One lysine stands out in the site this binder covers: it is the only charged residue in a surface made mostly of tryptophans, glycines and small loop residues. The target is a cell wall-binding protein from Micromonospora, and the sequence used here may be just one of its domains. The binder is a 90-residue helical minibinder.

Target sequence: MSGVSLTLHAMTTWLYAYDGGKPFAWTSDGRDYWIVGGSTWWARRDGKWLYSPRGRVVGYFDGQTVYDSDTHRPAYFVG

Starting binder sequence: NVEDIDEEELEALKKMSPEEVVEYYKDLVGEEKAEAQLARDIEGMEMLIEWVDNSENPEKYAEYRKKLEELFEIRRAAYEEALRQKRAAQ

Predicted structure:
């Protein structure tokens, strides 16, 4: 990737499925996360917590890992 | 797995011209962010197609891959239209 493409990618944070590494979501502002490949708003981050558009907690960060809020198992990682 | 593709959105986008898809994105994220959102969605489509193609059994995902390619082409055409509009406004 050239410098311009790397700069755009580096300003974007990608979440990958913990199992299998499938691209799942991305953010460019650290707050609003969008489903990879879609135009669907997945969640908004507030502190460590990720909230769905309806206000339900769907996950939480601990370092570079996002945990599922129901099972407390790793769901995604920052790539 | 097709859960990350919104089937209603796909069917709606398939009926739109590139200009209409650009307007859809402007309504979604605002005029200033529409081009960047399209670029990120296109990059995401490429990443998903690559993930499928590098899987142990790509044929397992044939229907999913077809939908990814459809969305990719729709969004790429819209992205080129957005760039054309930006150039025309300058």
């Amino acid at each position: 990737m050239s410098g311009v493409s790397l700069t755009l990618h580096a300003m974007t944070t990608w979440l990958y499925a913990y199992d299998g590494g499938k691209p799942f979501a991305w953010t460019s502002d650290g707050r609003d996360y969008w489903i990879v490949g879609g135009s669907t708003w997945w969640a908004r981050r507030d502190g460590k917590w990720l909230y769905s558009p309806r206000g339900r907690v769907v996950g939480y960060f601990d370092g570079q890992t996002v945990y599922d809020s129901d099972t407390h198992r790793p769901a995604y990682f920052v790539g | 797995n097709v859960e990350d593709i919104d089937e209603e959105e796909l069917e709606a986008l398939k009926k739109m011209s590139p200009e209409e898809v650009v307007e859809y994105y402007k309504d979604l994220v605002g005029e200033e962010k529409a081009e960047a959102q399209l670029a990120r969605d296109i990059e995401g489509m490429e990443m998903l197609i690559e993930w499928v193609d590098n899987s142990e059994n790509p044929e397992k995902y044939a229907e999913y891959r077809k939908k990814l390619e459809e969305l990719f082409e729709i969004r790429r055409a819209a992205y080129e239209e957005a760039l054309r509009q930006k150039r025309a406004a300058q």

The lysine is K22, on a loop beside G20, G21 and P23. Next to it, strands display W14, Y16, W26, W34 and I35, and a second loop runs through V36, G37, G38 and S39. The starting binder meets this surface mainly with its third helix: Q37 and R40 lie on the tryptophans, M47 reaches W14, Y16 and P23, and L48 and W51 cover the K22 loop. Around that core, the binder's D4 forms a salt bridge with K22, and its R75 hydrogen-bonds to the backbone of G37.

Everything below is computed, not measured. The structures are models, and each change in binding reflects how a structure prediction model rates that variant's interface. The reference is the best design so far; a mutation joins it only when the variant is predicted to bind better.

## Y64V

In our computational screen, Y64V is predicted to weaken binding. The reference keeps Y64.

Y64 is on the binder's fourth helix, where it lies against the target's K22 and hydrogen-bonds to it. V64 has no lasting contact with the target. Valine is nonpolar and cannot replace the hydrogen bond, and a purely greasy side chain probably suits a spot beside a charged lysine poorly.

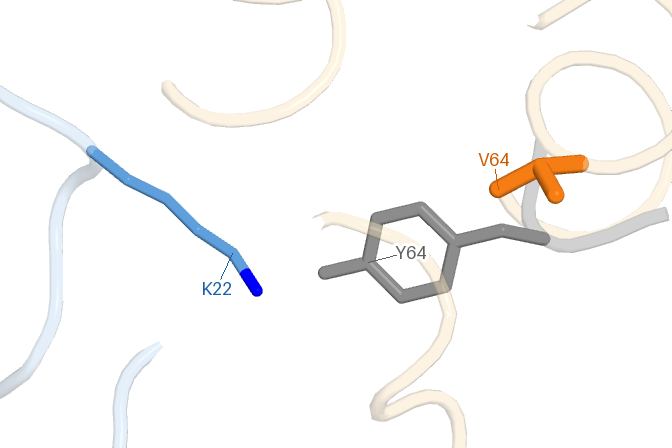
Y64V beside the target's K22, with the old side chain in gray, the new one in orange and the target in blue. Throughout, dashed lines are the polar contacts of just the one model drawn; the text goes by what most predictions agree on, which may be fewer bonds.

## L48I

The L48I variant is likely to bind the target less avidly than the reference, so L48 stays.

L48 is on the third helix, and its side chain touches K22, P23 and V36 of the target. I48 keeps only V36. Isoleucine is as greasy as leucine and the same size, but it branches closer to the backbone. That difference in shape may be why it no longer reaches the K22 loop.

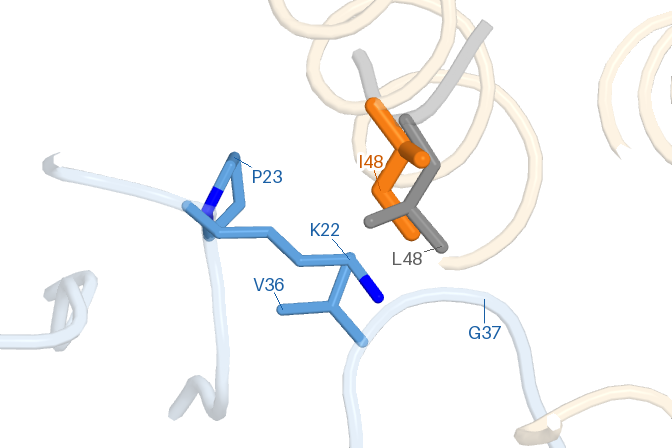
L48I on the third helix, with the target's K22, P23, V36 and G37.

## L48S

Checked L48S in silico; it looks like a binder downgrade, and a large one. The reference is unchanged.

The leucine being replaced fills the space between K22, P23 and V36. Serine is small and polar, so it probably leaves much of that greasy contact unfilled. The model does not place this variant reliably, so its own contacts cannot be read.

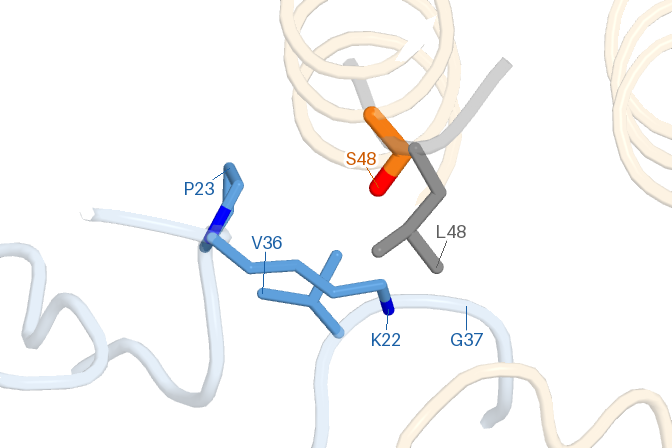
L48S, with the target's K22, P23, V36 and G37.

## W51Q

W51Q likely makes the binder much looser than the reference, which keeps its tryptophan.

W51 sits one turn along the third helix from L48. It covers K22 and P23, and its side chain hydrogen-bonds to the backbone of G20. Glutamine is polar and could still form hydrogen bonds, but it lacks the broad aromatic surface, which is the likelier loss. No trustworthy arrangement is predicted for this variant, so that remains an inference from the old contacts.

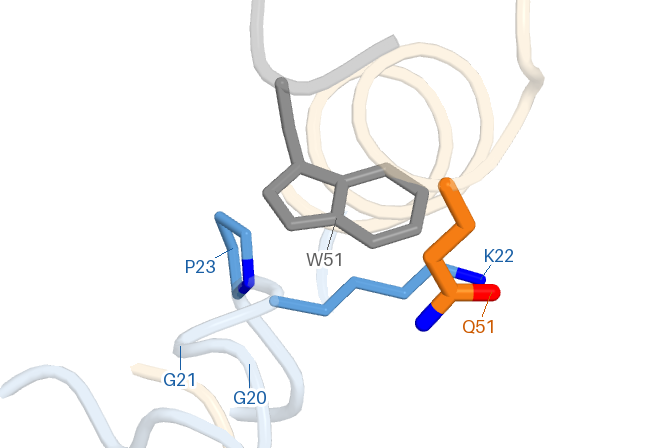
W51Q laid onto the earlier design's pose, with the target's G20, G21, K22 and P23.

## W51E

In our computational screen, W51E is predicted to weaken binding severely. W51 stays in the reference.

The contacts at stake are the same: K22, P23 and the backbone of G20. Glutamate brings a negative charge close to the positive K22, which might seem attractive on paper. The prediction suggests that charge does not make up for the missing aromatic bulk, although here too the modelled position is too uncertain to show what E51 does.

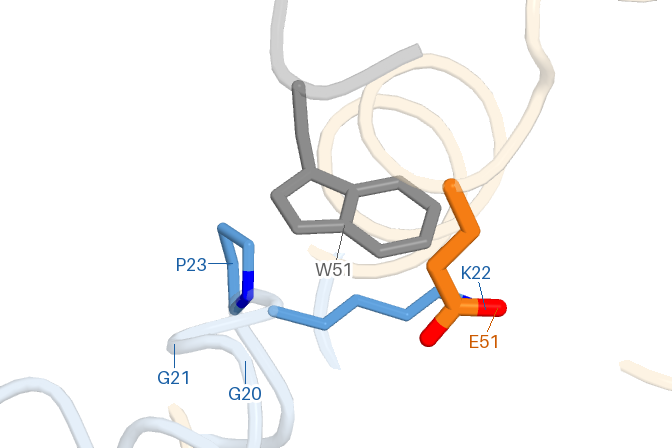
W51E laid onto the earlier design's pose, with the target's G20, G21, K22 and P23.

## L28D

The L28D variant is likely to bind the target far less avidly than the reference, so the mutation is dropped.

L28 is on the second helix, against the target's S39 and close to W34. Aspartate is shorter and negatively charged, and no positive target residue is seen at this spot to pair with it. A charge placed among mostly uncharged neighbors is a plausible cause, though the variant's pose is not dependable.

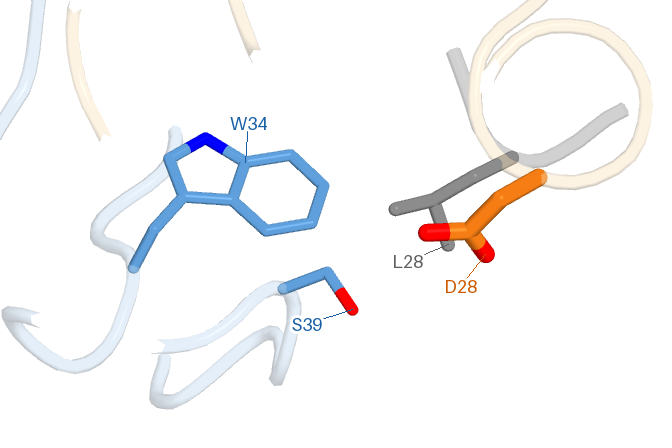
L28D on the second helix, with the target's W34 and S39.

## Y64S

Checked Y64S in silico; it looks like a wash. The reference keeps Y64.

S64 is too short to hold on to K22, so the tyrosine's hydrogen bond and packing both disappear. The binder's M45 also loses its contact with G37. Even so, the predicted binding hardly moves, so losing the K22 contact cannot by itself explain the weaker valine variant. Serine is polar where valine is not, and that may be what separates them.

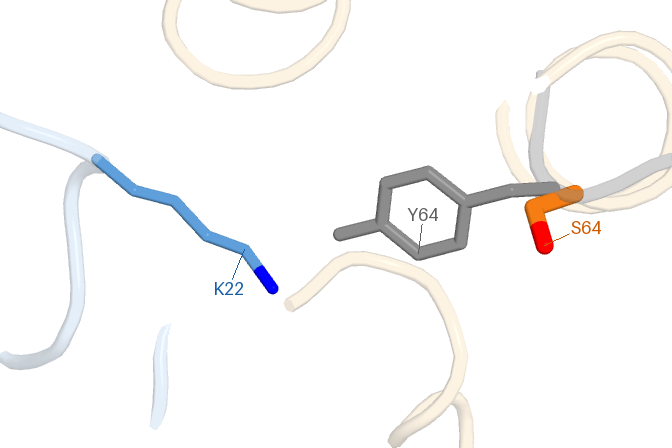
Y64S on the fourth helix, with the target's K22.

## R40K

R40K likely makes the binder tighter than the reference. The mutation is carried forward.

R40 is on the third helix and lies against the target's W26. K40 keeps that contact and adds T12, which it both touches and hydrogen-bonds. The positive charge is the same in both residues, so the gain more likely comes from the new T12 contact than from charge.

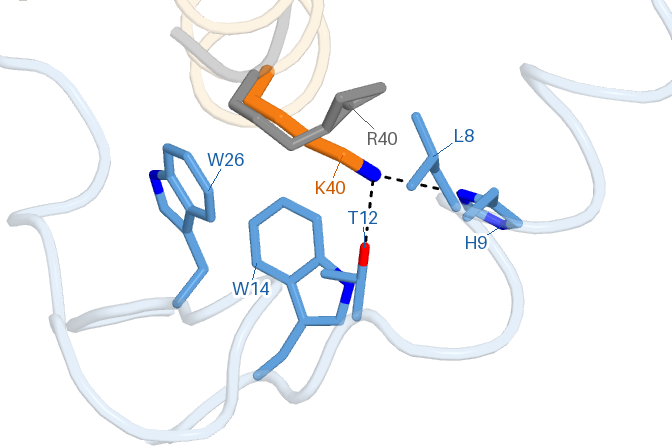
R40K, with the target's L8, H9, T12, W14 and W26.

## L48M

In our computational screen, L48M is predicted to weaken binding by a wide margin. The reference, now with K40, keeps L48.

Methionine is greasy and about as large as leucine, so neither polarity nor bulk accounts for the drop. It is longer and more flexible, and may fill the space by K22, P23 and V36 less neatly. With no reliable pose for M48, the contacts leave the size of the loss unexplained.

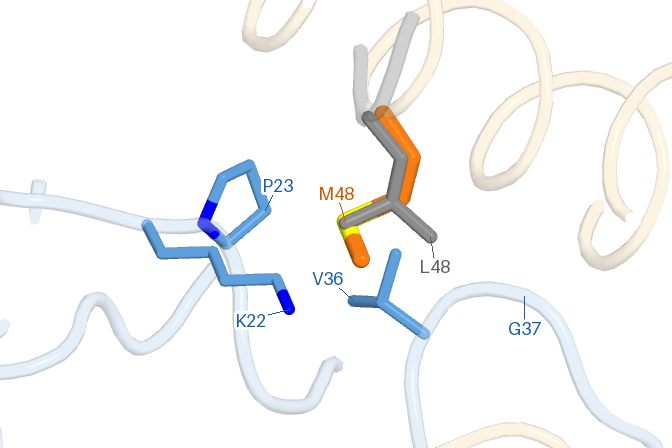
L48M, with the target's K22, P23, V36 and G37.

## M45N

The M45N variant is likely to bind the target more avidly than the reference, and N45 is carried forward.

M45, on the third helix, rests on the target's G37. N45 only grazes that glycine. Elsewhere, the binder's K40 picks up W14, while Y25 loses its hydrogen bond to S39. One possible reason is that a polar side chain is better suited than a greasy one to a spot with so little to grip. The contacts alone do not account for the gain.

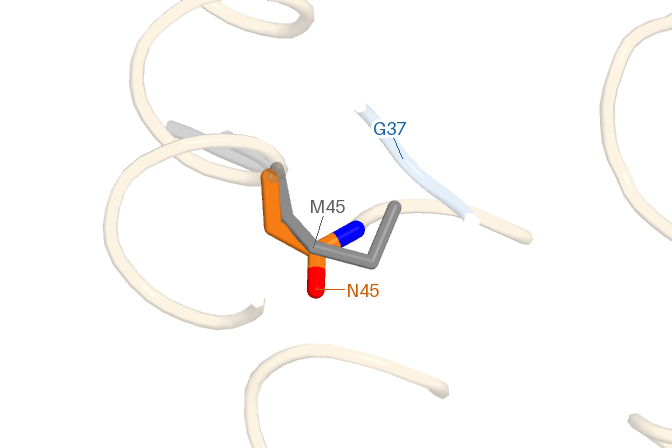
M45N, with the target's G37.

## Q37H

Checked Q37H in silico; it looks like a binder upgrade, and a large one. H37 joins K40 and N45 in the reference.

Q37 is near the start of the third helix, against the target's W26 and W34. H37 touches the same two residues, but with an aromatic ring, which probably suits a pair of tryptophans better than glutamine's amide. Other contacts shift as well: a backbone hydrogen bond forms between the binder's D4 and the target's G38, while L28 loosens from S39 and K40 gives up W14.

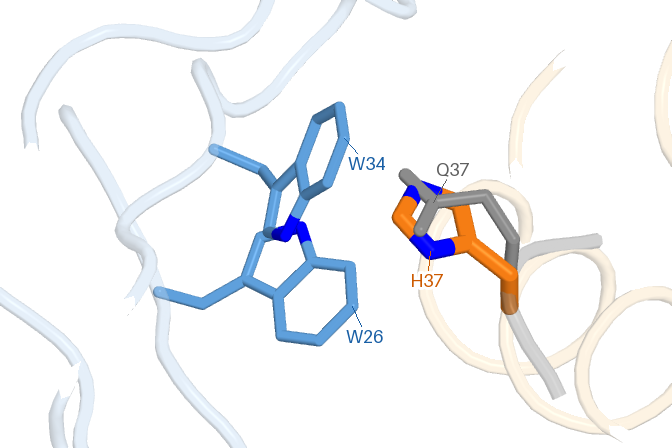
Q37H, with the target's W26 and W34.

## E43P

E43P likely makes the binder much looser than the reference, and E43 is kept.

E43 is in the middle of the third helix and lies against the target's W14. P43 loses that contact, and the backbone hydrogen bond between D4 and G38 goes too. Proline fits poorly inside a helix, so the damage may extend beyond this one side chain to the helix that carries most of the interface.

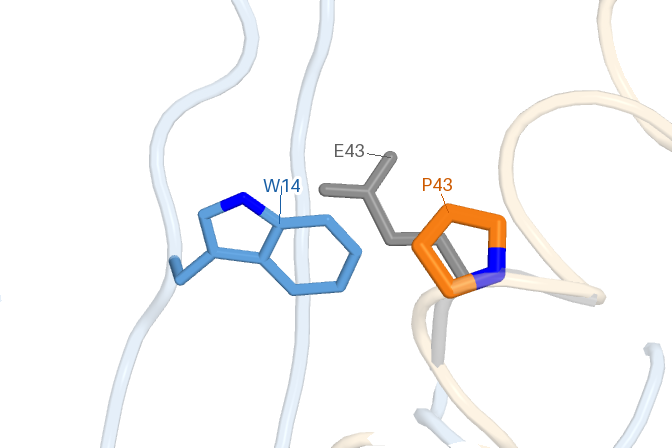
E43P on the third helix, with the target's W14.

## V29A

In our computational screen, V29A is predicted to weaken binding heavily. V29 stays.

V29 is on the loop after the second helix, where it covers part of the target's W34. Alanine is also nonpolar but smaller, so it probably leaves some of that tryptophan bare. The variant has no dependable pose to confirm this.

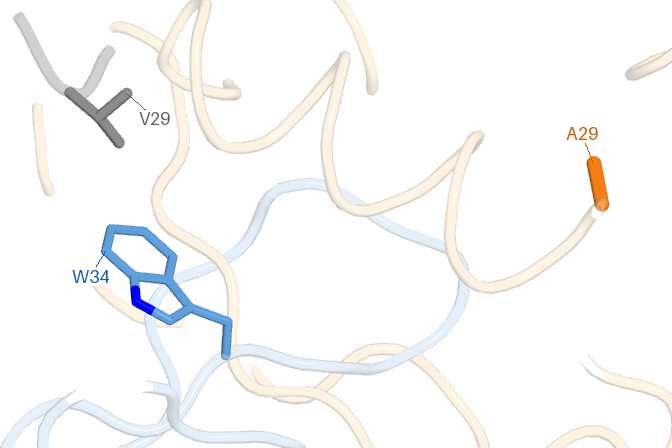
V29A laid onto the earlier design's pose, with the target's W34.

## W51Q, on the updated reference

The W51Q variant is likely to bind the target far less avidly than the reference, so W51 stays once more.

The same mutation is now tried alongside K40, N45 and H37. W51 still covers K22 and P23 and bonds to the backbone of G20. With Q51, the binder is modelled in a different pose, where the glutamine just brushes T12. The three carried mutations do not make up for the lost tryptophan, which again points to its aromatic bulk.

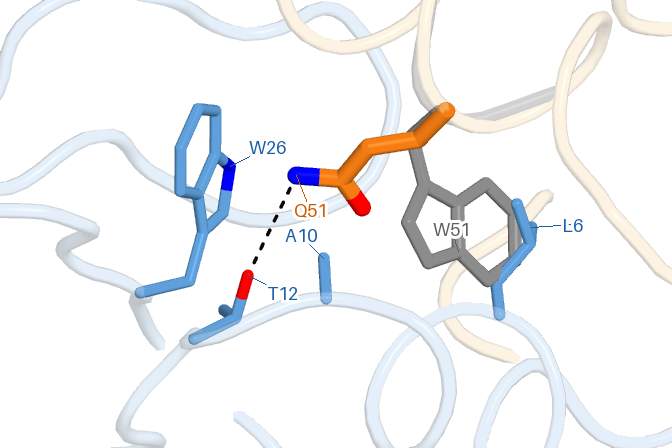
W51Q in its new pose with the old binder laid on top, and the target's L6, A10, T12 and W26.

## L48W

Checked L48W in silico; it looks like a severe binder downgrade. The reference keeps L48.

W48 holds K22, P23 and V36, adds G37, and hydrogen-bonds to the backbone of P23. L28 also regains S39, but D4 loses its backbone bond to G38. By contacts alone this should look good, so contact is not what is missing. Tryptophan is much larger than leucine, and the space is probably too tight for it.

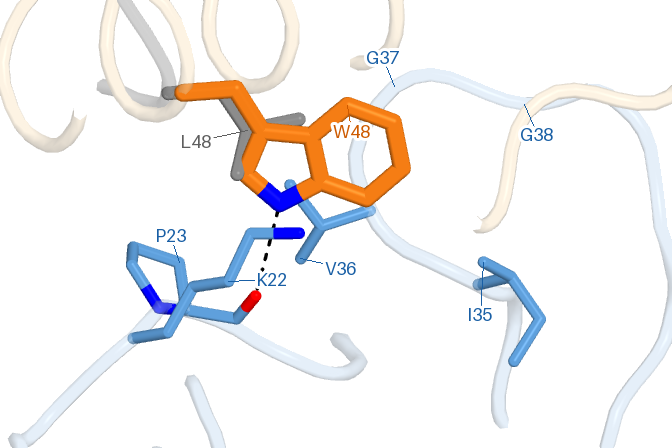
L48W, with the target's K22, P23, I35, V36, G37 and G38.

## Y64W

Y64W likely makes the binder looser than the reference, so Y64 remains.

W64 still lies against K22, but the tyrosine's hydrogen bond is gone. L28 regains S39, and the D4 backbone bond to G38 is lost. Tryptophan is greasier than tyrosine, which fits the earlier pattern: valine is also predicted to be worse here, while polar serine makes little difference.

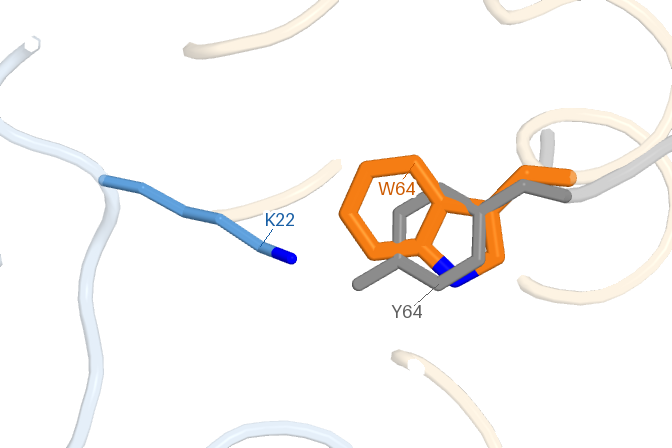
Y64W on the fourth helix, with the target's K22.

## L28I

In our computational screen, L28I is predicted to leave binding essentially unchanged. The reference keeps L28.

In the current reference, L28 only skims S39, while I28 settles on W34. The two side chains are equally greasy and equal in size, which probably explains why the swap costs nothing. The new tryptophan contact brings no visible benefit either.

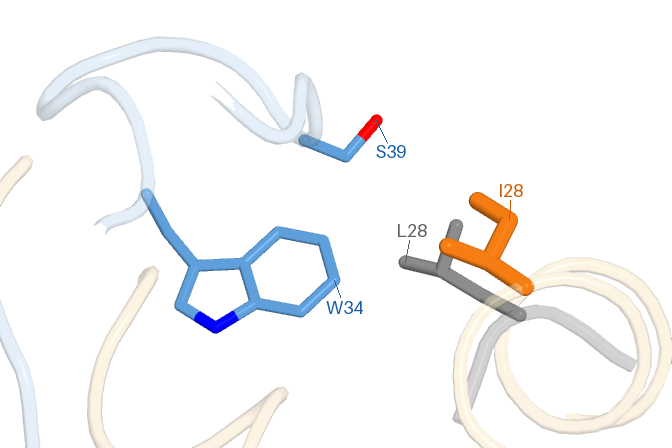
L28I on the second helix, with the target's W34 and S39.

## L48F

The L48F variant is likely to bind the target far less avidly than the reference, and L48 stays.

F48 touches K22, P23 and V36, just as leucine does. Around it, D4 loses its backbone bond to G38 and Y64 lets go of K22. Phenylalanine is bulkier than leucine, so it may fit only by pushing neighboring parts of the interface out of place.

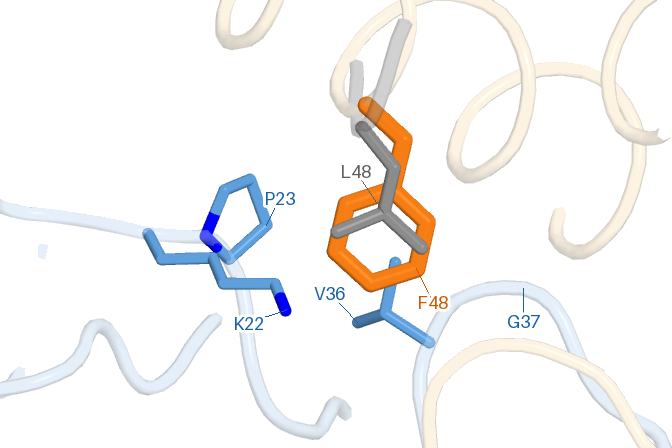
L48F, with the target's K22, P23, V36 and G37.

The best design overall is the starting binder with R40K, M45N and Q37H, and it is predicted to bind far better than the start.

Final binder sequence: NVEDIDEEELEALKKMSPEEVVEYYKDLVGEEKAEAHLAKDIEGNEMLIEWVDNSENPEKYAEYRKKLEELFEIRRAAYEEALRQKRAAQ

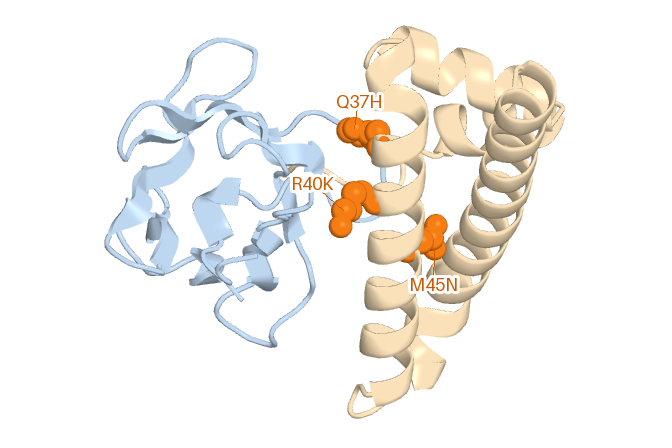
The whole final complex, with the target in pale blue, the binder in pale orange and the changed side chains as orange spheres.

## What this target wants from a binder

The predictions favor a third helix that carries most of the interface. At position 48, facing K22, P23 and V36, they favor leucine specifically: isoleucine, serine, methionine, phenylalanine and tryptophan all do worse, even when the contacts survive. At 51, they favor tryptophan over the K22 loop, and neither glutamine nor glutamate replaces it.

Against the target's tryptophans, histidine at 37 and lysine at 40 are preferred to the original glutamine and arginine. Valine at 29 is preferred to the smaller alanine. Asparagine at 45, near G37, is favored for reasons the contacts leave open.

Position 28 accepts leucine or isoleucine but not aspartate. Position 64, beside K22, tolerates tyrosine or serine, while valine and tryptophan are predicted to cost binding. At 43, only proline is tested, so the advice is to keep proline out of the helix; whether glutamate itself matters is still open.

Above all, avoid shrinking or charging the greasy contacts, and don't assume that a larger side chain with more contacts will bind better. D4, M47 and R75 also touch the target in the final model, but no mutation tests them.